Researcher: Which surface of the methionine sulfoxide reductase MsrA does this nanobody cover?

Target sequence: MARTEHATFAGGCFWCMVHPFDEIPGVLQVTSGYTGGQVPHPTYEEVCQQDTGHREAVDIVFDPDQVSYETLLDIYWRQIDPLDPGGQFADRGPSYRTAIFYHSEAQRQAAEASKTRIQAKFHGPIATEILPAAPFYPAETYHQDYYRKNPVHYQRYRIGSGREQFLRQHWAD

Starting nanobody: QVQLVESGGALVQPGGSLRLSCAASGFTSDILFVRWYRQAPGKEREWVAGMKIFPGGTSYEDSVKGRFTISRDDARNTVYLQMNSLKPEDTAVYYCNVITGQNYWGQGTQVTVSS

Folding the sequences together gives this model.
């Protein structure tokens, strides 16, 4: 079995952070969950109180021989509003703030380099934090793969929150 | 026809309390977010508090956290903002905002906190 690595990204609502990662060759698993805080095994309701220190995030298990961490970083930046220090789109509060949680010094350096490259595209300071990895707690089953299980509600949420329009405006290829 | 009607704004002394209401009617799509904004004279409208209807959760702007509480009464289709320990800087027109896939705003209710 080839070696696997973890990439952990917070980008606001974790429903919106699963795709497209889960369809990238070399990505083995994407799990929605909570990380960065001090409360062990939190519930969604506890994290929503905005006082656990946790962020909604995805944990990505990947084969570094098939997809690079740098490739995952490039995709990550395209999923978020990197200038927003208060949350993401309609989701406000500390649990929705953006962060890259690195698992090694190599990952930290790659994340910092990617943040520097992204800074050139945006007018204003990048709010996304680069933090050491912390314990990751998987979210409740109904949160996992939400975009597949509830596609109509997910689509209305993504549009209504403002995420889809922002991404089209800034990243239309 | 979608309508949002705010009420409950008044003149109060510093340290006082008010409860704002936002009566929502005419929605044909599920409500995703309910939010309160405020606008002081000569300033931009600023976010105050928000509630995600599903799967749930509330959040607050730092200056009102601990003093303001957003809530909803599903039976009355009404959103509330309970405002305690009011300060002169809370003086503003308060707006109800509802998101379904479209963005709806009420006309606002005036809150004045006078020393």

Modeller: The site combines helical residues, including Trp15, Tyr44, His153 and Arg156, with loops around Gln50 and Asp91. All structures and binding effects here are computed estimates, untested by experiment. Numbering runs sequentially along each chain. Substituted residues are the nanobody's, their contact partners are MsrA's, and the parent is the best design so far.

Researcher: What do S29D, F54I and G101S do?

Modeller: The starting design has no reliable pose, so the old contacts are unknown. Together, the substitutions are predicted to be helpful, and this mutant becomes the parent. Ile54 in CDR2 rests against His153, Ser101 in CDR3 grazes Ile159, and Asp29 in CDR1 has no steady partner. Ile54's nonpolar contact may contribute, but its effect isn't isolated.

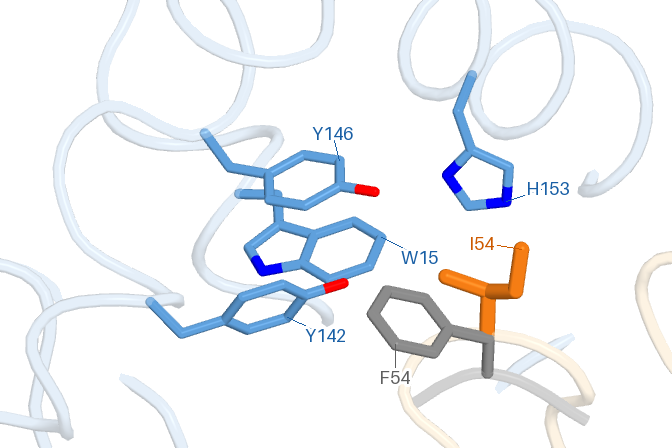
F54I near target Trp15, Tyr142, Tyr146 and His153, with the old side chain gray, the new orange and target residues blue. In every panel, a dashed line is a polar contact in that particular model; the text goes by what most predictions agree on, which may be fewer bonds.

Researcher: How about I99L with Q102R?

Modeller: In CDR3, Ile99 lies against Gly160, while Gln102 makes no lasting contact. Predicted affinity falls sharply, and no dependable pose remains. Leucine branches differently and may fit the exposed backbone at Gly160 poorly, though the added charge could also matter.

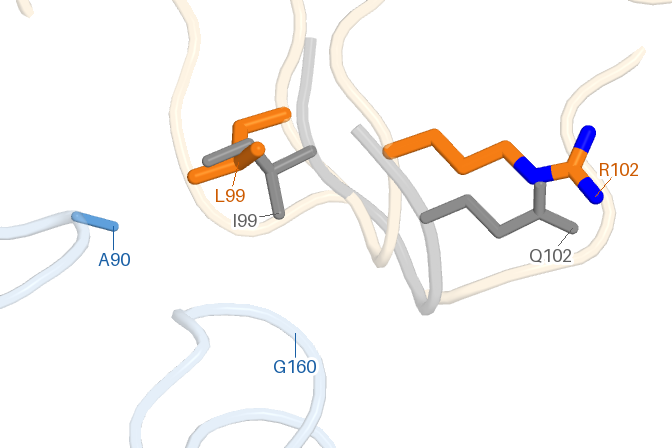
I99L and Q102R with target Ala90 and Gly160.

Researcher: And K52I with P55N?

Modeller: In CDR2, Lys52 forms a salt bridge with Asp91, hydrogen-bonds to Tyr96 and Tyr157, and leans on the latter. Pro55 nestles among Trp15, Tyr44, Tyr142 and His143. The mutant comes out far behind in the prediction, with no settled pose. Isoleucine cannot supply lysine's polar bonds, and asparagine probably suits the aromatic pocket less well.

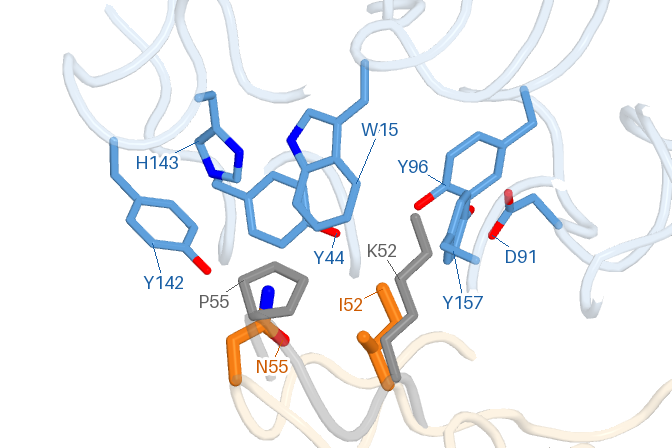
K52I and P55N, overlaid on the parent's pose, near target Trp15, Tyr44, Asp91 and Tyr96.

Researcher: What about D30W, I54E and P55M?

Modeller: Asp30 forms a salt bridge with Arg156, Ile54 meets His153, and Pro55 occupies the aromatic pocket. These substitutions are expected to reduce affinity greatly, and placement becomes uncertain. Losing a charge pair, putting a charge at a nonpolar contact and loosening the loop could each contribute.

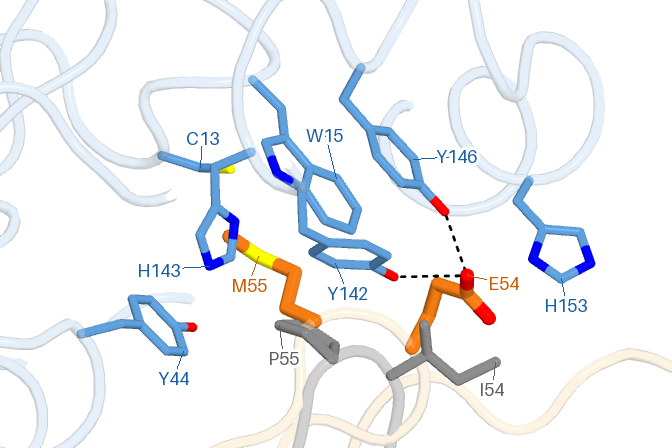
P55M and I54E near target Trp15, Tyr44, Tyr142 and His153.

Researcher: What happens with L32E, F33H and S59Y?

Modeller: In CDR1, Leu32 rests on Arg156, and Phe33 against Ala90, Asp91, Tyr157 and Ser161. Ser59 skims Cys48 and Gln50. The set is predicted to be very harmful, leaving no clear pose. Glutamate could in principle pair with arginine, but this patch may need nonpolar cover more.

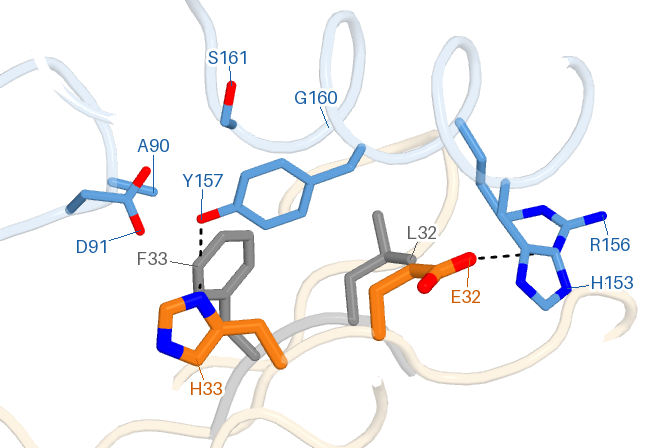
F33H and L32E near target Ala90, Asp91, Arg156 and Tyr157.

Researcher: How does K52R with P55G fare?

Modeller: Lys52 pairs with Asp91 beside the tyrosines, and Pro55 sits against Trp15 and its neighbors. The pair is predicted to weaken binding severely, and the pose is lost. Arginine keeps the charge, but its broad tip may not fit, while glycine would vacate the pocket and add flexibility.

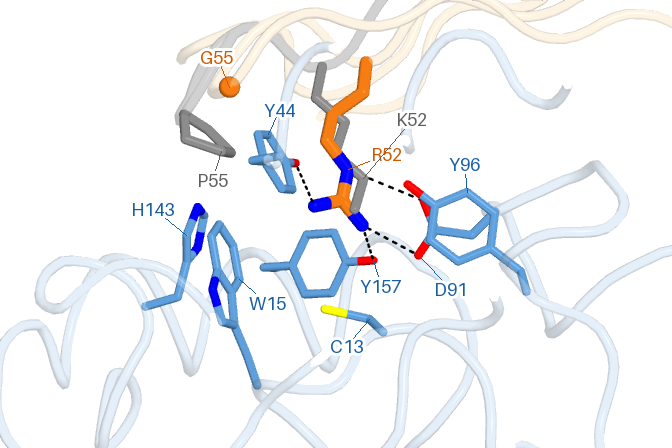
K52R and P55G near target Trp15, Tyr44, Asp91 and Tyr96.

Researcher: And K52I, I54L and G56F?

Modeller: Lys52 binds Asp91, Ile54 touches His153, and Gly56 just reaches Tyr44. Predicted affinity falls steeply, with no convincing pose. Removing the salt bridge is a plausible cause, as is crowding the turn with phenylalanine.

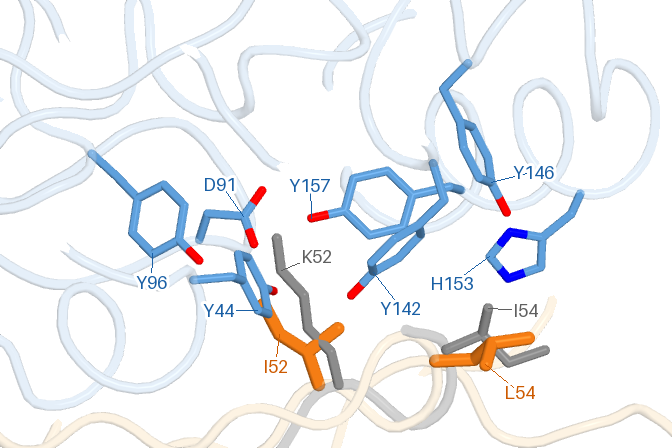
K52I and I54L near target Asp91, Tyr96, His153 and Tyr157.

Researcher: What of R35G with P55R?

Modeller: Arg35 lies against Ala90 and hydrogen-bonds to its backbone, while Pro55 contacts the aromatic rings. This mutant comes out well behind in the prediction and cannot be placed reliably. Glycine has no side chain to make that bond, and arginine is probably too long for proline's pocket.

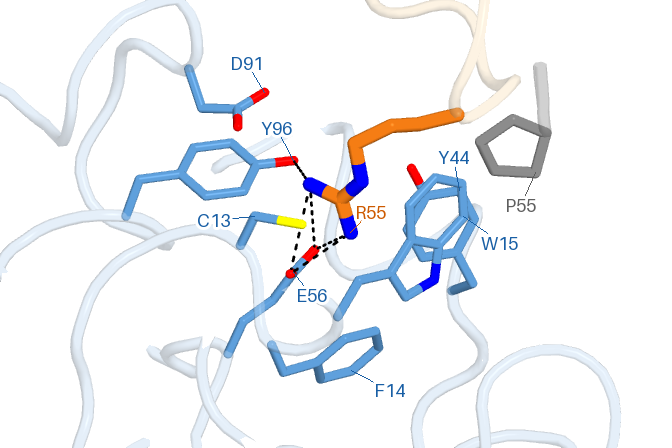
P55R near target Trp15, Tyr44, Asp91 and Tyr96.

Researcher: What do F33M, I54P and T58I do?

Modeller: Phe33 touches Ala90, Asp91, Tyr157 and Ser161, Ile54 meets His153, and Thr58 brushes Cys48 and Gln49. The combination is expected to enhance affinity and becomes the parent. Met33 keeps only Ala90, while Pro54 and Ile58 retain their predecessors' partners. Nanobody Leu32 gains His153 and Tyr157, and Ser59 hydrogen-bonds to the Cys48 backbone, though Asp30 loses its salt bridge. The loops may settle better around the slimmer methionine, but no substitution can be credited alone.

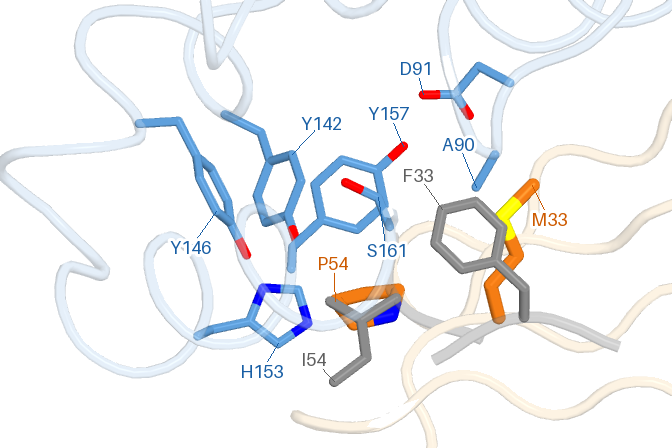
F33M and I54P near target Ala90, Asp91, His153 and Tyr157.

Researcher: How about I53L with I58Q?

Modeller: Ile53 lightly touches His153, and Ile58 does likewise at Cys48 and Gln49. These are predicted to be strongly harmful. Leu53 still grazes His153, and Gln58 gains a backbone hydrogen bond with Gln49, but nanobody Ser59 loses its bond to Cys48. That exchange suggests a shift in CDR2, though it hardly explains so large a drop.

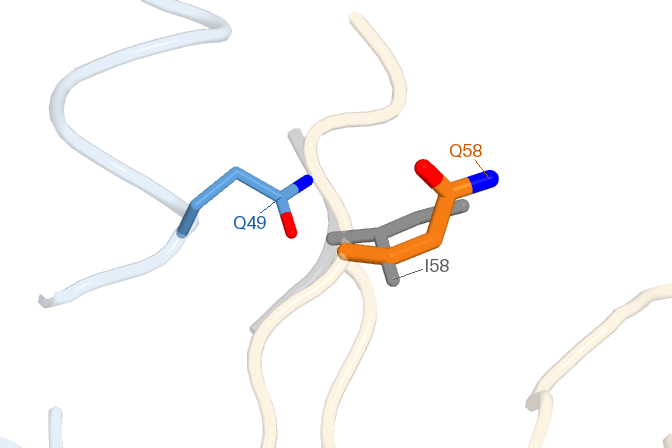
I58Q beside target Gln49.

Researcher: And D29Q, I58W and T100Y?

Modeller: In this parent, Asp29 forms a salt bridge with Arg156. Ile58 skims Cys48 and Gln49, and Thr100 skims Arg156 and Gly160. Predicted affinity falls a long way, and the pose is unresolved. Glutamine removes the charge, and the large rings may lack room even where contact was light.

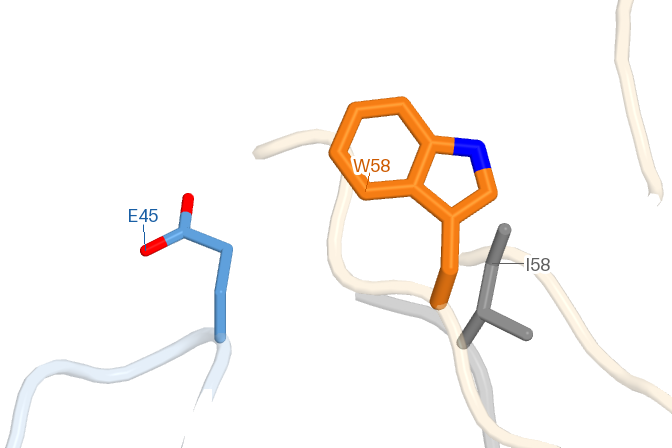
I58W beside target Glu45.

Researcher: What happens with P55L and I58T?

Modeller: Pro55 sits in the aromatic pocket, and Ile58 brushes Cys48 and Gln49. The mutant comes out far behind in the prediction, without a stable placement. Thr58 was present in an earlier parent, so suspicion falls on Leu55: being nonpolar may not replace proline's compact, rigid ring.

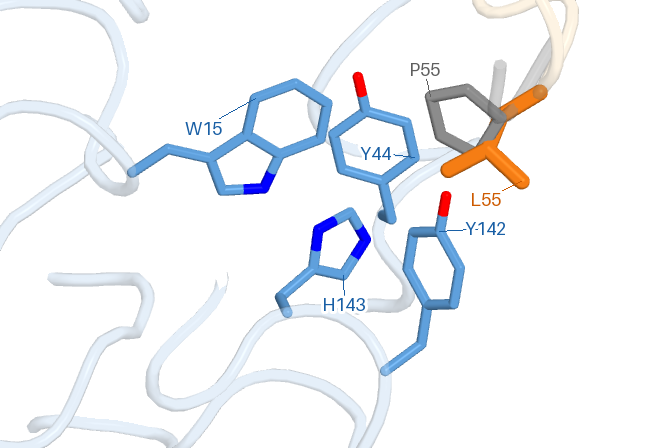
P55L among target Trp15, Tyr44, Tyr142 and His143.

Researcher: What about D29E, I99F and N103Q?

Modeller: Asp29 pairs with Arg156, Ile99 rests on Gly160, and Asn103 just reaches that glycine. Together they are expected to reduce affinity markedly, and no trustworthy pose emerges. Phenylalanine may be too bulky against the helix, though the other substitutions cloud that reading.

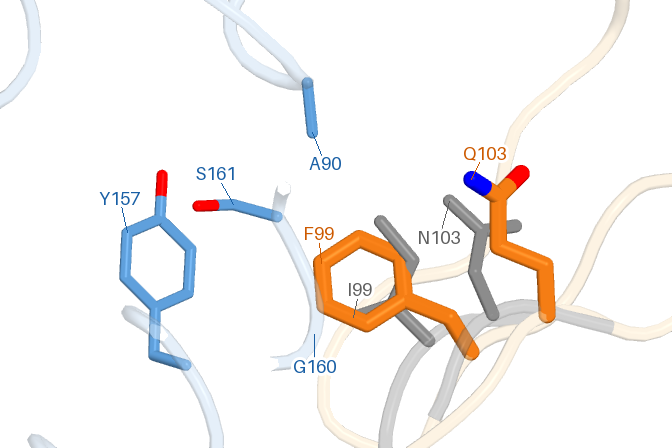
I99F and N103Q near target Ala90, Tyr157, Gly160 and Ser161.

Researcher: And D30N, G57L and S101L?

Modeller: Asp30 grazes Arg156, Ser101 presses against it, and Gly57 skims Tyr44 and Cys48. The set is predicted to weaken binding greatly, leaving the pose undefined. The leucines may crowd places suited to small residues, and asparagine removes a negative charge near the arginine.

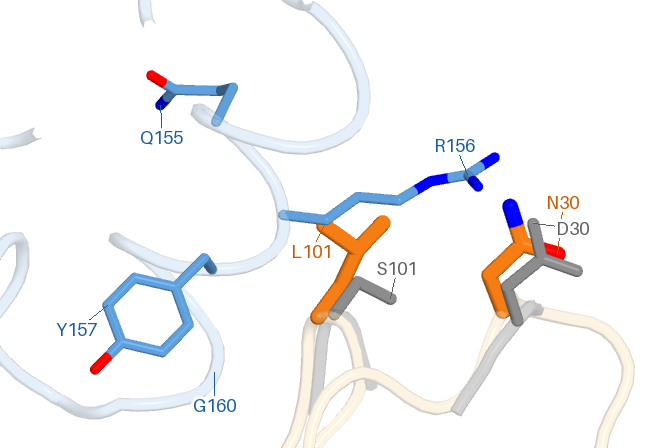
S101L and D30N, overlaid on the parent's pose, near target Gln155, Arg156, Tyr157 and Gly160.

Researcher: How does D29E with P54I fare?

Modeller: Asp29 has its salt bridge to Arg156, and Pro54 lies against His153. Predicted affinity rises, making this the parent. Glu29 only brushes Arg156, while Ile54 keeps the His153 contact. Nanobody Lys52 gains a hydrogen bond to Tyr44 and stops leaning on Tyr157. Replacing proline may let CDR2 seat that lysine better, and the salt bridge at position 29 appears dispensable.

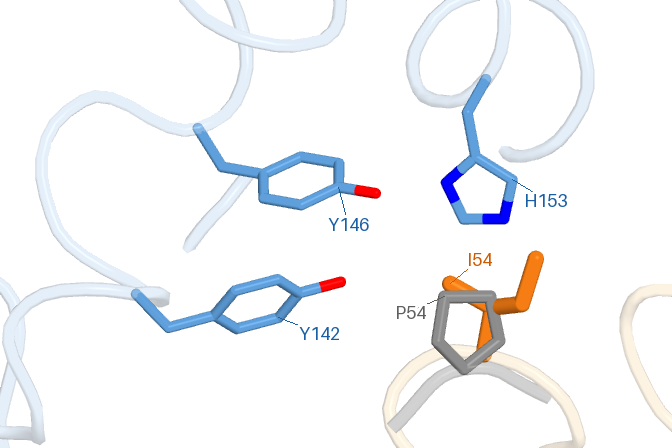
P54I near target Tyr142, Tyr146 and His153.

Researcher: What of R35K, I54L and G57F?

Modeller: Arg35 bonds to the Ala90 backbone, Ile54 meets His153, and Gly57 grazes Cys48. These are predicted to be highly harmful, and the pose dissolves. Lysine may fall short of the backbone, or phenylalanine may distort the turn.

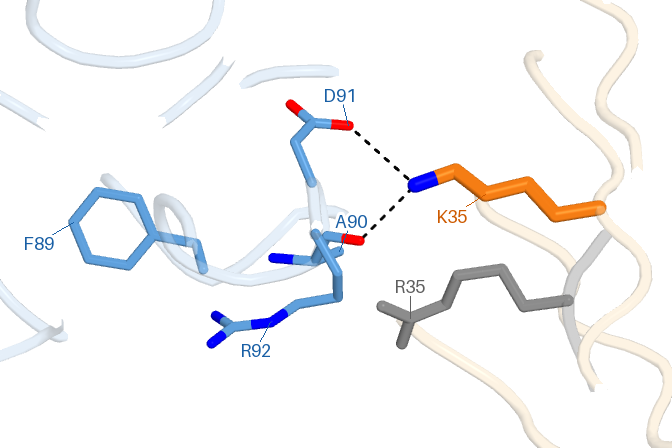
R35K near target Phe89, Ala90, Asp91 and Arg92.

Researcher: And M33F, I54T and I99Y?

Modeller: Met33 contacts Ala90, Ile54 contacts His153, and Ile99 contacts Gly160. The mutant comes out a long way behind in the prediction, with no firm pose. An earlier parent accommodated Phe33, so bulky Tyr99 or the smaller, more polar Thr54 seems likelier to be responsible.

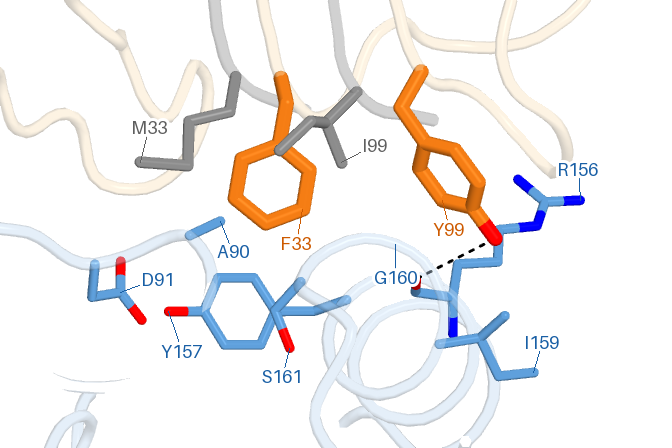
M33F and I99Y near target Ala90, Tyr157, Gly160 and Ser161.

Researcher: What do L32H, R35M and I99T do?

Modeller: Leu32 lies against His153, Arg156 and Tyr157, Arg35 bonds to Ala90, and Ile99 covers Gly160. They are expected to reduce affinity drastically, and placement is again uncertain. Histidine and threonine may cover the helix less well, and methionine cannot donate arginine's hydrogen bond.

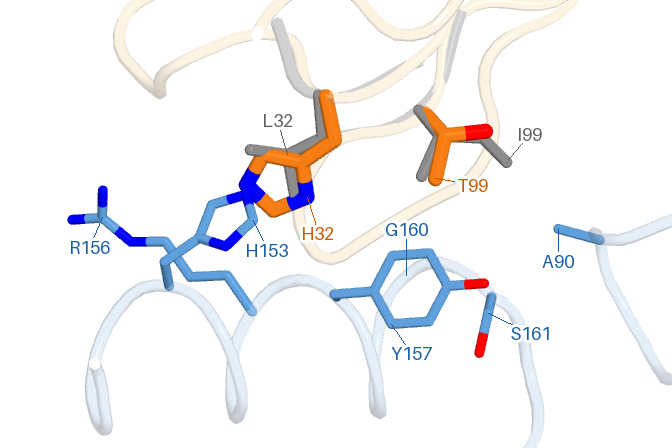
L32H and I99T, overlaid on the parent's pose, near target His153, Arg156, Tyr157 and Gly160.

Researcher: Which design is best overall?

Modeller: The one carrying S29E, F33M, F54I, T58I and G101S relative to the start. It comes out far ahead of the start in the prediction, with a moderately confident interface.

Final nanobody: QVQLVESGGALVQPGGSLRLSCAASGFTEDILMVRWYRQAPGKEREWVAGMKIIPGGISYEDSVKGRFTISRDDARNTVYLQMNSLKPEDTAVYYCNVITSQNYWGQGTQVTVSS

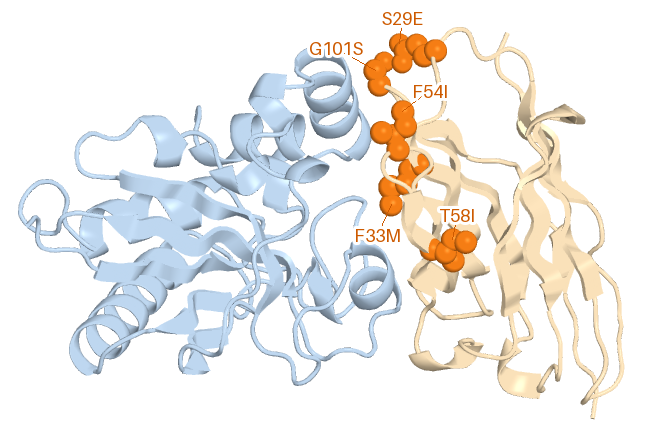
The final complex, with MsrA pale blue, the nanobody pale orange and side chains differing from the start as orange spheres.

Researcher: What does this target want from a binder?

Modeller: The predictions favor compact Pro55 in the aromatic pocket, and Lys52 pairing with Asp91 while hydrogen-bonding to Tyr44 and Tyr96. Arg35 and Ser59 supply hydrogen bonds to the target backbone. Medium-sized nonpolar side chains cover the rest: Leu32 and Ile54 around His153, Met33 on Ala90 and Ile99 on Gly160, with small Ser101 against Arg156. In the framework, Trp47 rests on Arg92, and Lys65 bonds to Asp51 and the Gln49 backbone, though neither is varied.

Because the substitutions come in groups, individual preferences remain inferences. The predictions favor avoiding bulk at nanobody Gly56 and Gly57, polar residues at Leu32, and replacements for Arg35, Lys52, Pro55 or Ile99, even chemically similar ones.